# Editing a minibinder against a Roadblock/LAMTOR2 domain protein

Target, a Roadblock/LAMTOR2 domain-containing protein from Gammaproteobacteria: MNNKLFQMESRVKPSDKFVTLSSEILHELVHTTSGVDGVLLASTDGFEVNSIFQKNYDGGKLSAVGSSILALVQALTAEAQLTGCRSVILDAENGKIMISSVPNEHQPMIVIVVTKQQVLLGQIMHGMNKAINALVELDKNCHV

Starting binder, 63 residues in three helices: LSEEARQAIRRFRNLVENGLPEIAIEFAKLFIAVFGLGDSPREKEMTQVHKDIIADVEEIMAQ

A model of the two together, with the target as the first chain:
Amino acid sequence: MNNKLFQMESRVKPSDKFVTLSSEILHELVHTTSGVDGVLLASTDGFEVNSIFQKNYDGGKLSAVGSSILALVQALTAEAQLTGCRSVILDAENGKIMISSVPNEHQPMIVIVVTKQQVLLGQIMHGMNKAINALVELDKNCHV
Amino acid sequence: LSEEARQAIRRFRNLVENGLPEIAIEFAKLFIAVFGLGDSPREKEMTQVHKDIIADVEEIMAQ
């Protein structure tokens, strides 16, 4: 195997300060937003950064699959002449999954929220946007 | 390679490292279908990158 694309260099990891403070942001989302079963913060490469789960989830697999779903949908929206696909909402019979970009300047990330079915979508979206804004500000303050 | 292509390669590496090589192949086929709808240099690069990813993943699975 002489020429492998996967032999690319190491990832840039977020600082310990970012990880610690991002946990506080995710906890606030869970505490202030009814019906949240899990919140996961990952890099756009699908590497798990932080998570708060109320159920037994595989955060590594969720991060890997979720990042690829968002990237695929972003590629698809270009066919409709749209830019900046912000989020995907998956409405299942027993719950919802919401995947949103976190447009950090230095370390672009995604957030994945898993909820019960009986949630107010507007409240979840508001809580996610608040967390995303806080994460973007945290990235500015923790880089370097 | 463009940064978009490099990010794709890293995402697919992460899928394989998480034990999801079959899912990675199916995702790559979907990306090829979507990027194949256009003919820009960007879309051509991304199509070829995903074809190369499939070849690498298939080689890994054969070991």

The site includes a largely nonpolar helical face, running from target K61 through V65, L72 and A75 to E79. The target also offers a loop around acidic D45 and an N-terminal segment bearing L5 and F6. Binder helix 1 touches all three regions, helix 2 lies on the helical face, and helix 3 meets the N-terminal segment.

Every binding verdict here comes from scoring a predicted structure, and nothing is measured. Each round edits the template, meaning the best design so far.

## Helix 1 and its neighbours

Round 1 changes R to Q at position 11, L to R at position 15 and F to L at position 27, and scores far below the starting template. In that design, binder R11 rests against target D45, S67 and A71, while binder L15 and F27 cover the patch around target V65. The variant cannot be placed reliably. A charge on this nonpolar patch and the loss of a ring are both plausible costs.

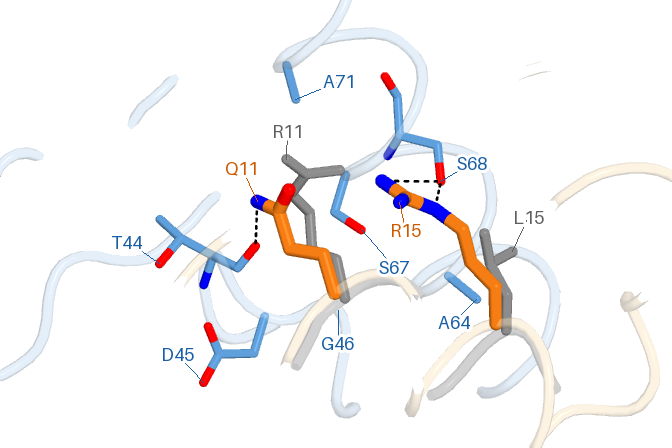
R to Q at position 11 and L to R at position 15 near target D45, A64 and S68, with old side chains gray, new ones orange and target residues blue. Only one of the repeated predictions is pictured each time, with dashes for its possible hydrogen bonds; the text counts only contacts that most of the models share.

Round 2 tries R to G at position 11, R to L at position 13 and V to I at position 57. This is expected to be a weaker binder. Template R13 hydrogen-bonds to the backbone of target F6 and M8, and V57 on binder helix 3 touches that same F6. The new contacts are uncertain, but leucine has no side-chain donor and glycine may loosen helix 1.

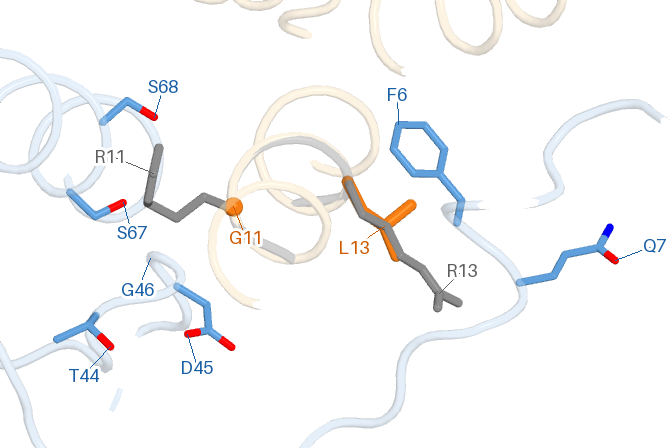
R to L at position 13 and R to G at position 11, with target F6, D45 and S67.

Round 3 brings R to K at position 13, N to E at position 18 and F to Y at position 35. It scores above the template and replaces it. Binder K13 bonds to the backbone of target F6 and E9, while Y35 on helix 2 keeps the contact with target A75. Binder E18 stays on target G60 and trades K61 for A64, despite the like charge of target D58 nearby. Binder Q7 and N14 gain hydrogen bonds to target T44 and R11, respectively. No edit can be credited individually.

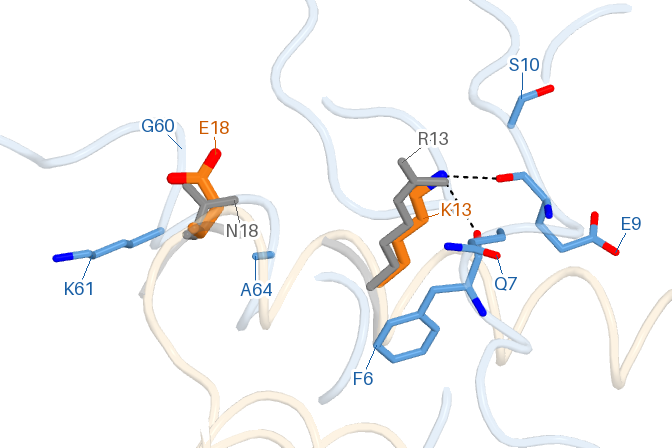
R to K at position 13 and N to E at position 18, with target F6, E9, G60 and A64.

## Around target F6 and E79

In round 4, F to H at position 12 and E to S at position 43 score about level with the template, which stays. Binder H12 touches target F6 as the phenylalanine does. On helix 3, S43 replaces a like-charge approach to target E79 with a hydrogen bond, and binder R42 gains a salt bridge there. The loss of the binder's new Q7 and N14 bonds may offset this.

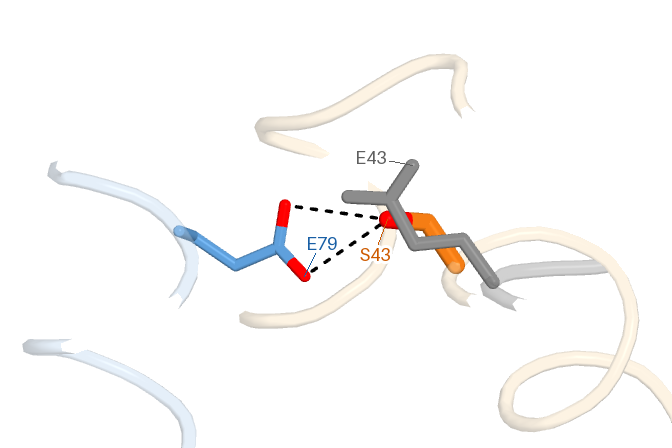
E to S at position 43, beside target E79.

Round 5 combines Q to T at position 7, K to Q at position 13 and E to S at position 43. Predicted binding is essentially unchanged, and the edits are dropped. Binder S43 again bonds to target E79. Binder T7 and Q13 still touch target T44 and F6, respectively, but without hydrogen bonds, so gains and losses may cancel.

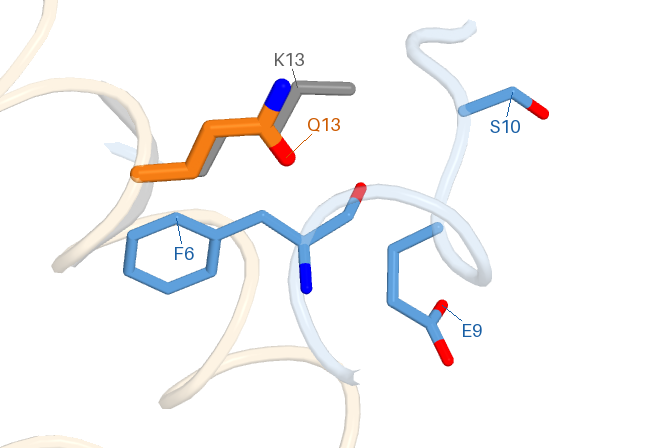
K to Q at position 13, with target F6, E9 and S10.

## The helical face and its flanks

Round 6, L to Y at position 15 with L to F at position 20, is expected to give a much weaker binder. Template L15 fits against target A64 and V65, and L20, in the following loop, lies along target K61. No dependable binding arrangement emerges, perhaps because the rings are too bulky for spaces that suit leucine.

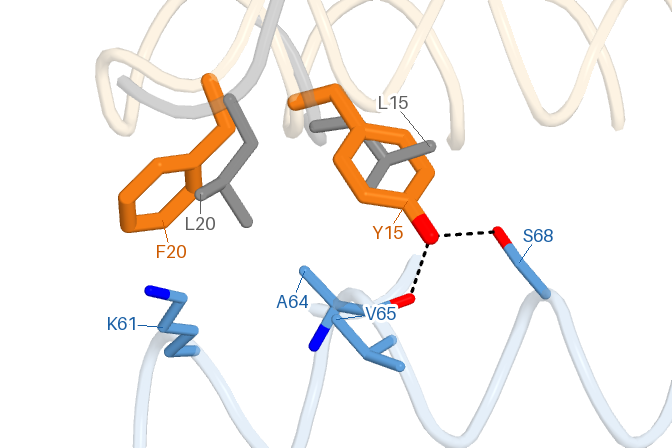
L to Y at position 15 and L to F at position 20, with target K61, A64 and V65.

With E to T at position 18 and F to W at position 27, round 7 scores far below the template. Binder E18 sits by target G60 and A64, and F27 on helix 2 covers target V65, S68 and I69. Tryptophan may overfill that space, although the variant's placement is too uncertain to show it.

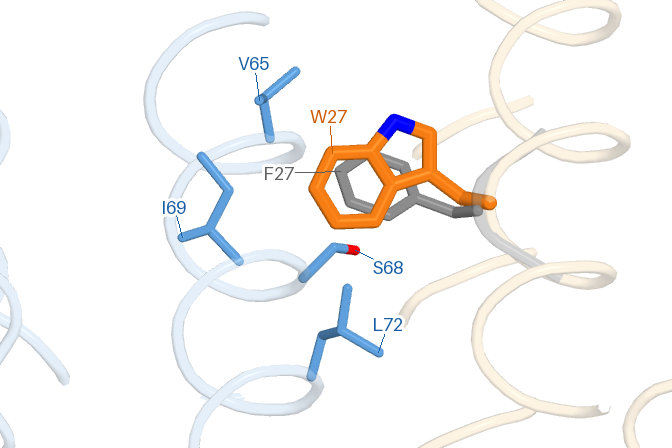
F to W at position 27, among target V65, S68, I69 and L72.

Round 8 changes Y to L at position 35 and I to W at position 53, and scores below the template. Binder L35 gives up target A75 and only grazes E79. On helix 3, position 53 shifts from target F6 to L5, and binder I9 also loses target F6. Thinner packing around that ring could contribute.

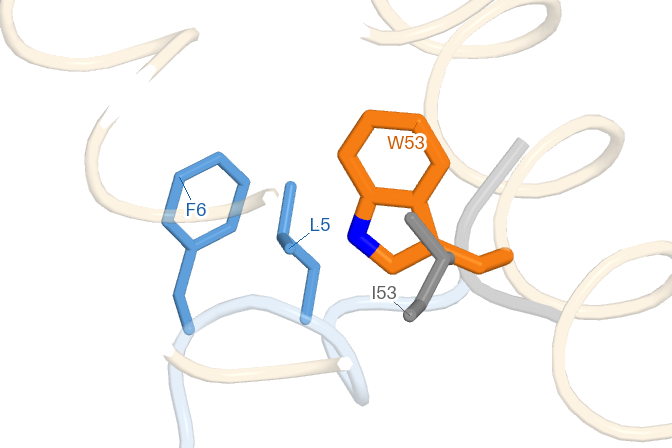
I to W at position 53, with target L5 and F6.

Round 9 makes L to I at position 1, E to L at position 18 and Q to A at position 63. A weaker binder is expected. The template's ends hardly engage the target, which casts suspicion on putting leucine near target G60 and charged D58. Without a trustworthy model of the complex, the cause stays open.

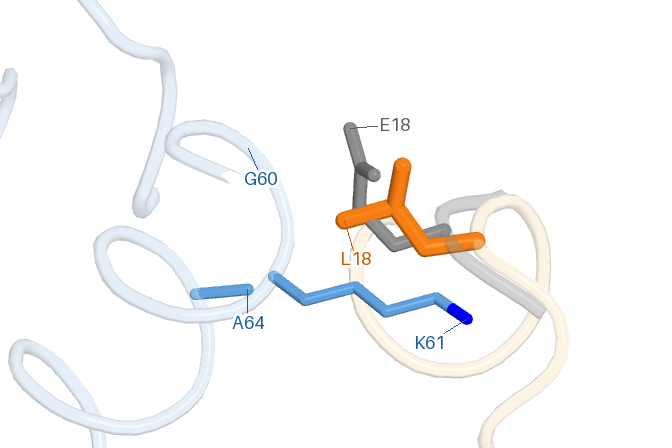
E to L at position 18, with target G60, K61 and A64.

## Between the N-terminal segment and the D45 loop

Round 10 introduces L to E at position 1, R to S at position 11 and K to Q at position 13, and scores below the template. Binder R11 spans target D45, S67, S68 and A71, whereas short S11 merely brushes target T44 and D45. Binder Q13 loses the backbone bonds, and E1 finds no lasting partner. Since Q13 is tolerated in round 5, the missing arginine seems the likelier cause.

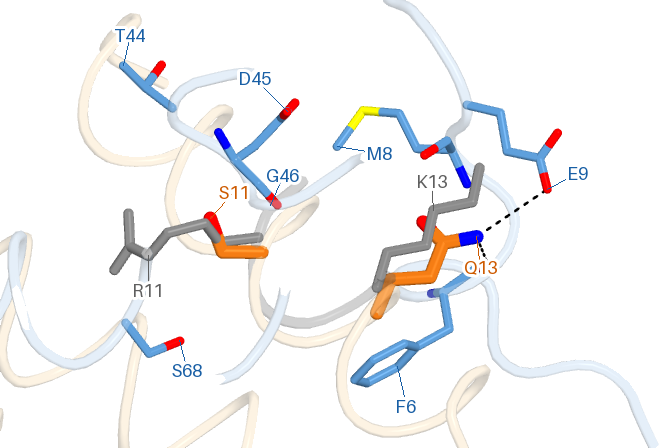
R to S at position 11 and K to Q at position 13, with target F6, E9, D45 and S68.

Round 11 takes F to W at position 12, F to L at position 27 and L to A at position 37. The result is expected to be a far weaker binder. The original side chains meet target F6, the V65 patch and E79, respectively, and the variant has no convincing placement. As in round 1, leucine may cover the patch less fully than phenylalanine.

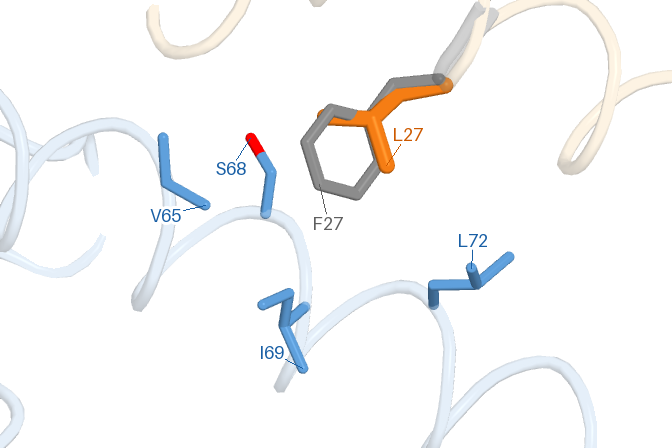
F to L at position 27, with target V65, S68, I69 and L72.

Round 12 applies K to R at position 13, E to N at position 18 and E to S at position 43. It scores on a par with the template and is not kept. Binder R13 adds a bond to the backbone of target S10 but approaches positive target R11. Binder N18 and S43 remove the like charges near target D58 and E79. Undoing two edits from round 3 costs little here, hinting that Y35 matters, though S43 clouds the comparison.

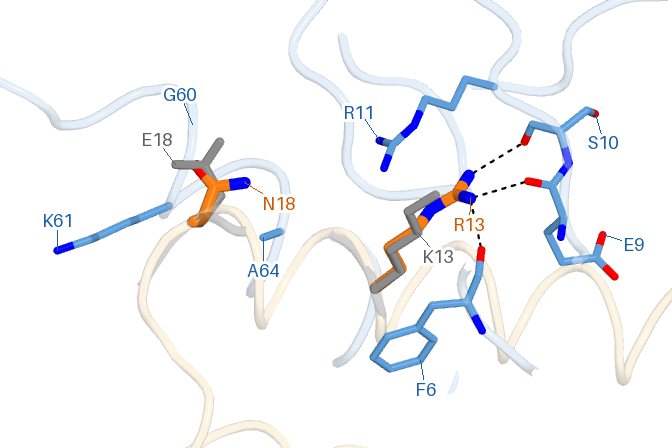
K to R at position 13 and E to N at position 18, with target F6, S10, R11 and G60.

Round 13 pairs N to T at position 14 with D to E at position 56. The design scores far above the template and takes its place. Binder N14 bonds to target R11 and the G46 backbone, whereas T14 bonds to the target's D45 backbone and nestles against G46 and F47. On helix 3, E56 keeps the bond to the backbone of target L5, adds one to F6 and packs against both. Glutamate's reach and threonine's methyl group may each improve the fit, but their shares are unknown.

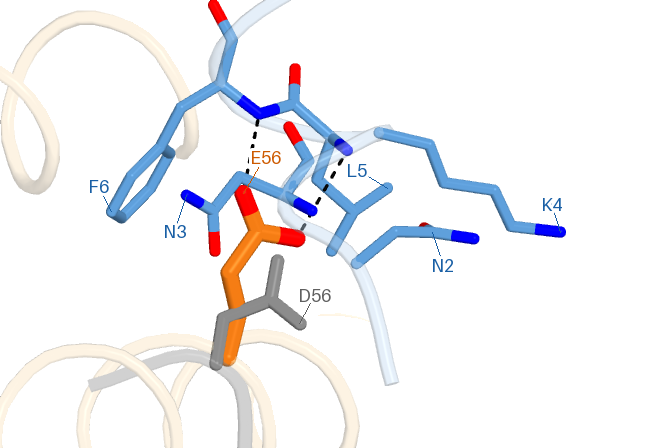
D to E at position 56, with target N3, K4, L5 and F6.

## The acidic residues and the helical face

Round 14 changes R to E at position 6, R to Y at position 11 and F to H at position 27, and a much weaker binder is expected. Template R6 forms a salt bridge with target E9, and template R11 hydrogen-bonds to target S68. The new contacts are unresolved, but glutamate could repel target E9, and histidine is probably too polar for target V65 and I69.

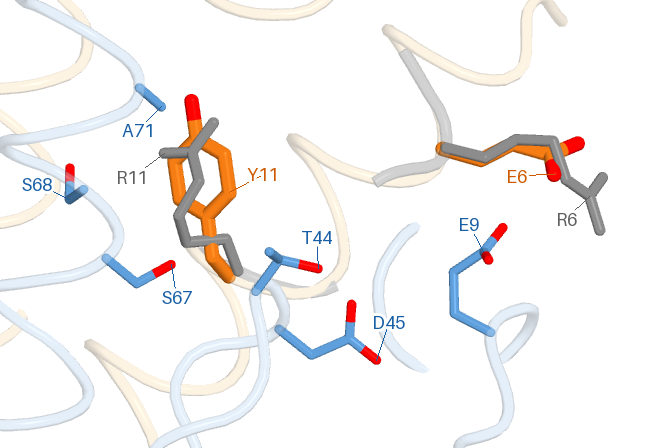
R to Y at position 11 and R to E at position 6, with target E9, D45 and S68.

In round 15, R to M at position 10, R to A at position 11 and E to S at position 18 score far below the template. Binder M10 still touches target E9 and D45 but loses both salt bridges. Binder A11 retains only target D45, and binder S18 skims the area around target G60. Nonpolar contact appears a poor substitute for arginine's charge and reach.

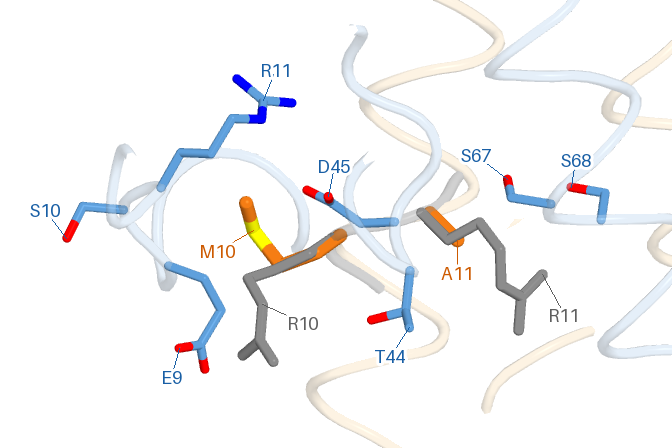
R to M at position 10 and R to A at position 11, with target E9, D45 and S68.

Round 16 tries L to Q at position 30, Y to W at position 35 and R to S at position 42. This is expected to be a far weaker binder. Template L30 and Y35 rest on target L72 and A75, while template R42 scarcely reaches target E79. The variant's position is unclear, but added polarity and bulk could unseat helix 2.

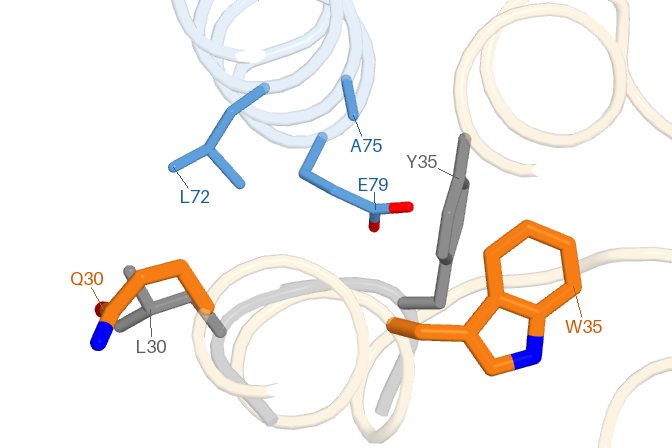
Y to W at position 35 and L to Q at position 30, overlaid on the template's pose beside target L72, A75 and E79.

Round 17, with Q to S at position 7, R to T at position 11 and L to K at position 37, scores far below the template. Binder Q7 normally bonds to target T44, and binder L37 leans on target E79. No reliable complex is predicted. The shorter side chains at positions 7 and 11 may fail to reach their partners.

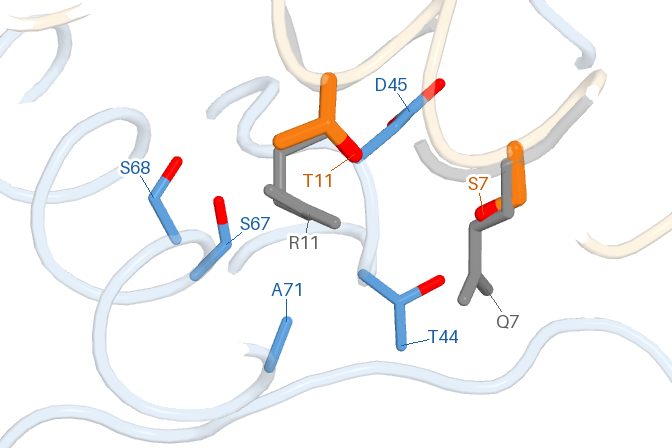
R to T at position 11 and Q to S at position 7, with target T44, D45 and S68.

Round 18 makes L to M at position 1, A to T at position 8 and T to I at position 47. It is expected to give a stronger binder and becomes the template. These positions, at the binder's N terminus and in helices 1 and 3, have no persistent target contact before or after, so the contacts do not explain the gain.

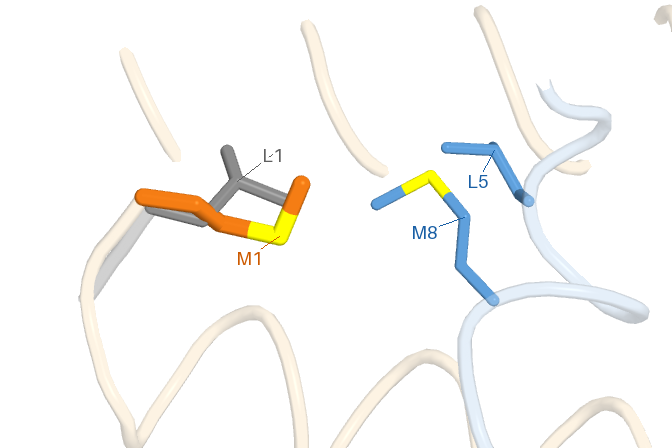
L to M at position 1, with target L5 and M8.

## The whole interface

The best design carries the edits of rounds 3, 13 and 18, and scores far above the start with a confidently predicted interface.

Its sequence: MSEEARQTIRRFKTLVEEGLPEIAIEFAKLFIAVYGLGDSPREKEMIQVHKDIIAEVEEIMAQ

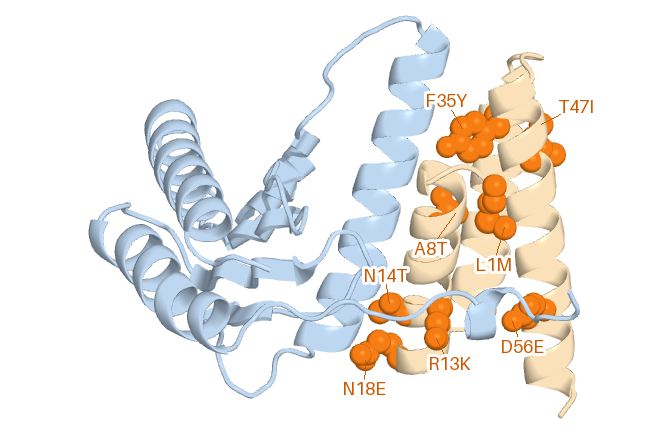
The final complex, with the target pale blue, the binder pale orange and side chains that differ from the start as orange spheres.

The predictions favor long, positive side chains on helix 1: binder R10 pairs with target E9 and D45, and binder R11 stretches from target D45 to the helical face. On that face they favor close nonpolar packing, supplied by binder L15, F27, L30, F31, V34 and Y35. Every variant that replaces binder R11, L15 or F27 scores lower, though always alongside other edits.

Target F6 is best served by a hydrophobic surround, here binder I9, F12, V16, V57 and I60. Exposed target backbone offers hydrogen bonds, and the largest predicted gain comes from binder T14 at the D45 loop together with E56 at the N-terminal segment.

The predictions argue against trading away the helix 1 arginines, resizing the ring at position 27, or putting charge, polarity or extra bulk on the nonpolar face. Relieving the like charge beside target E79 brings no net predicted benefit in the combinations tried.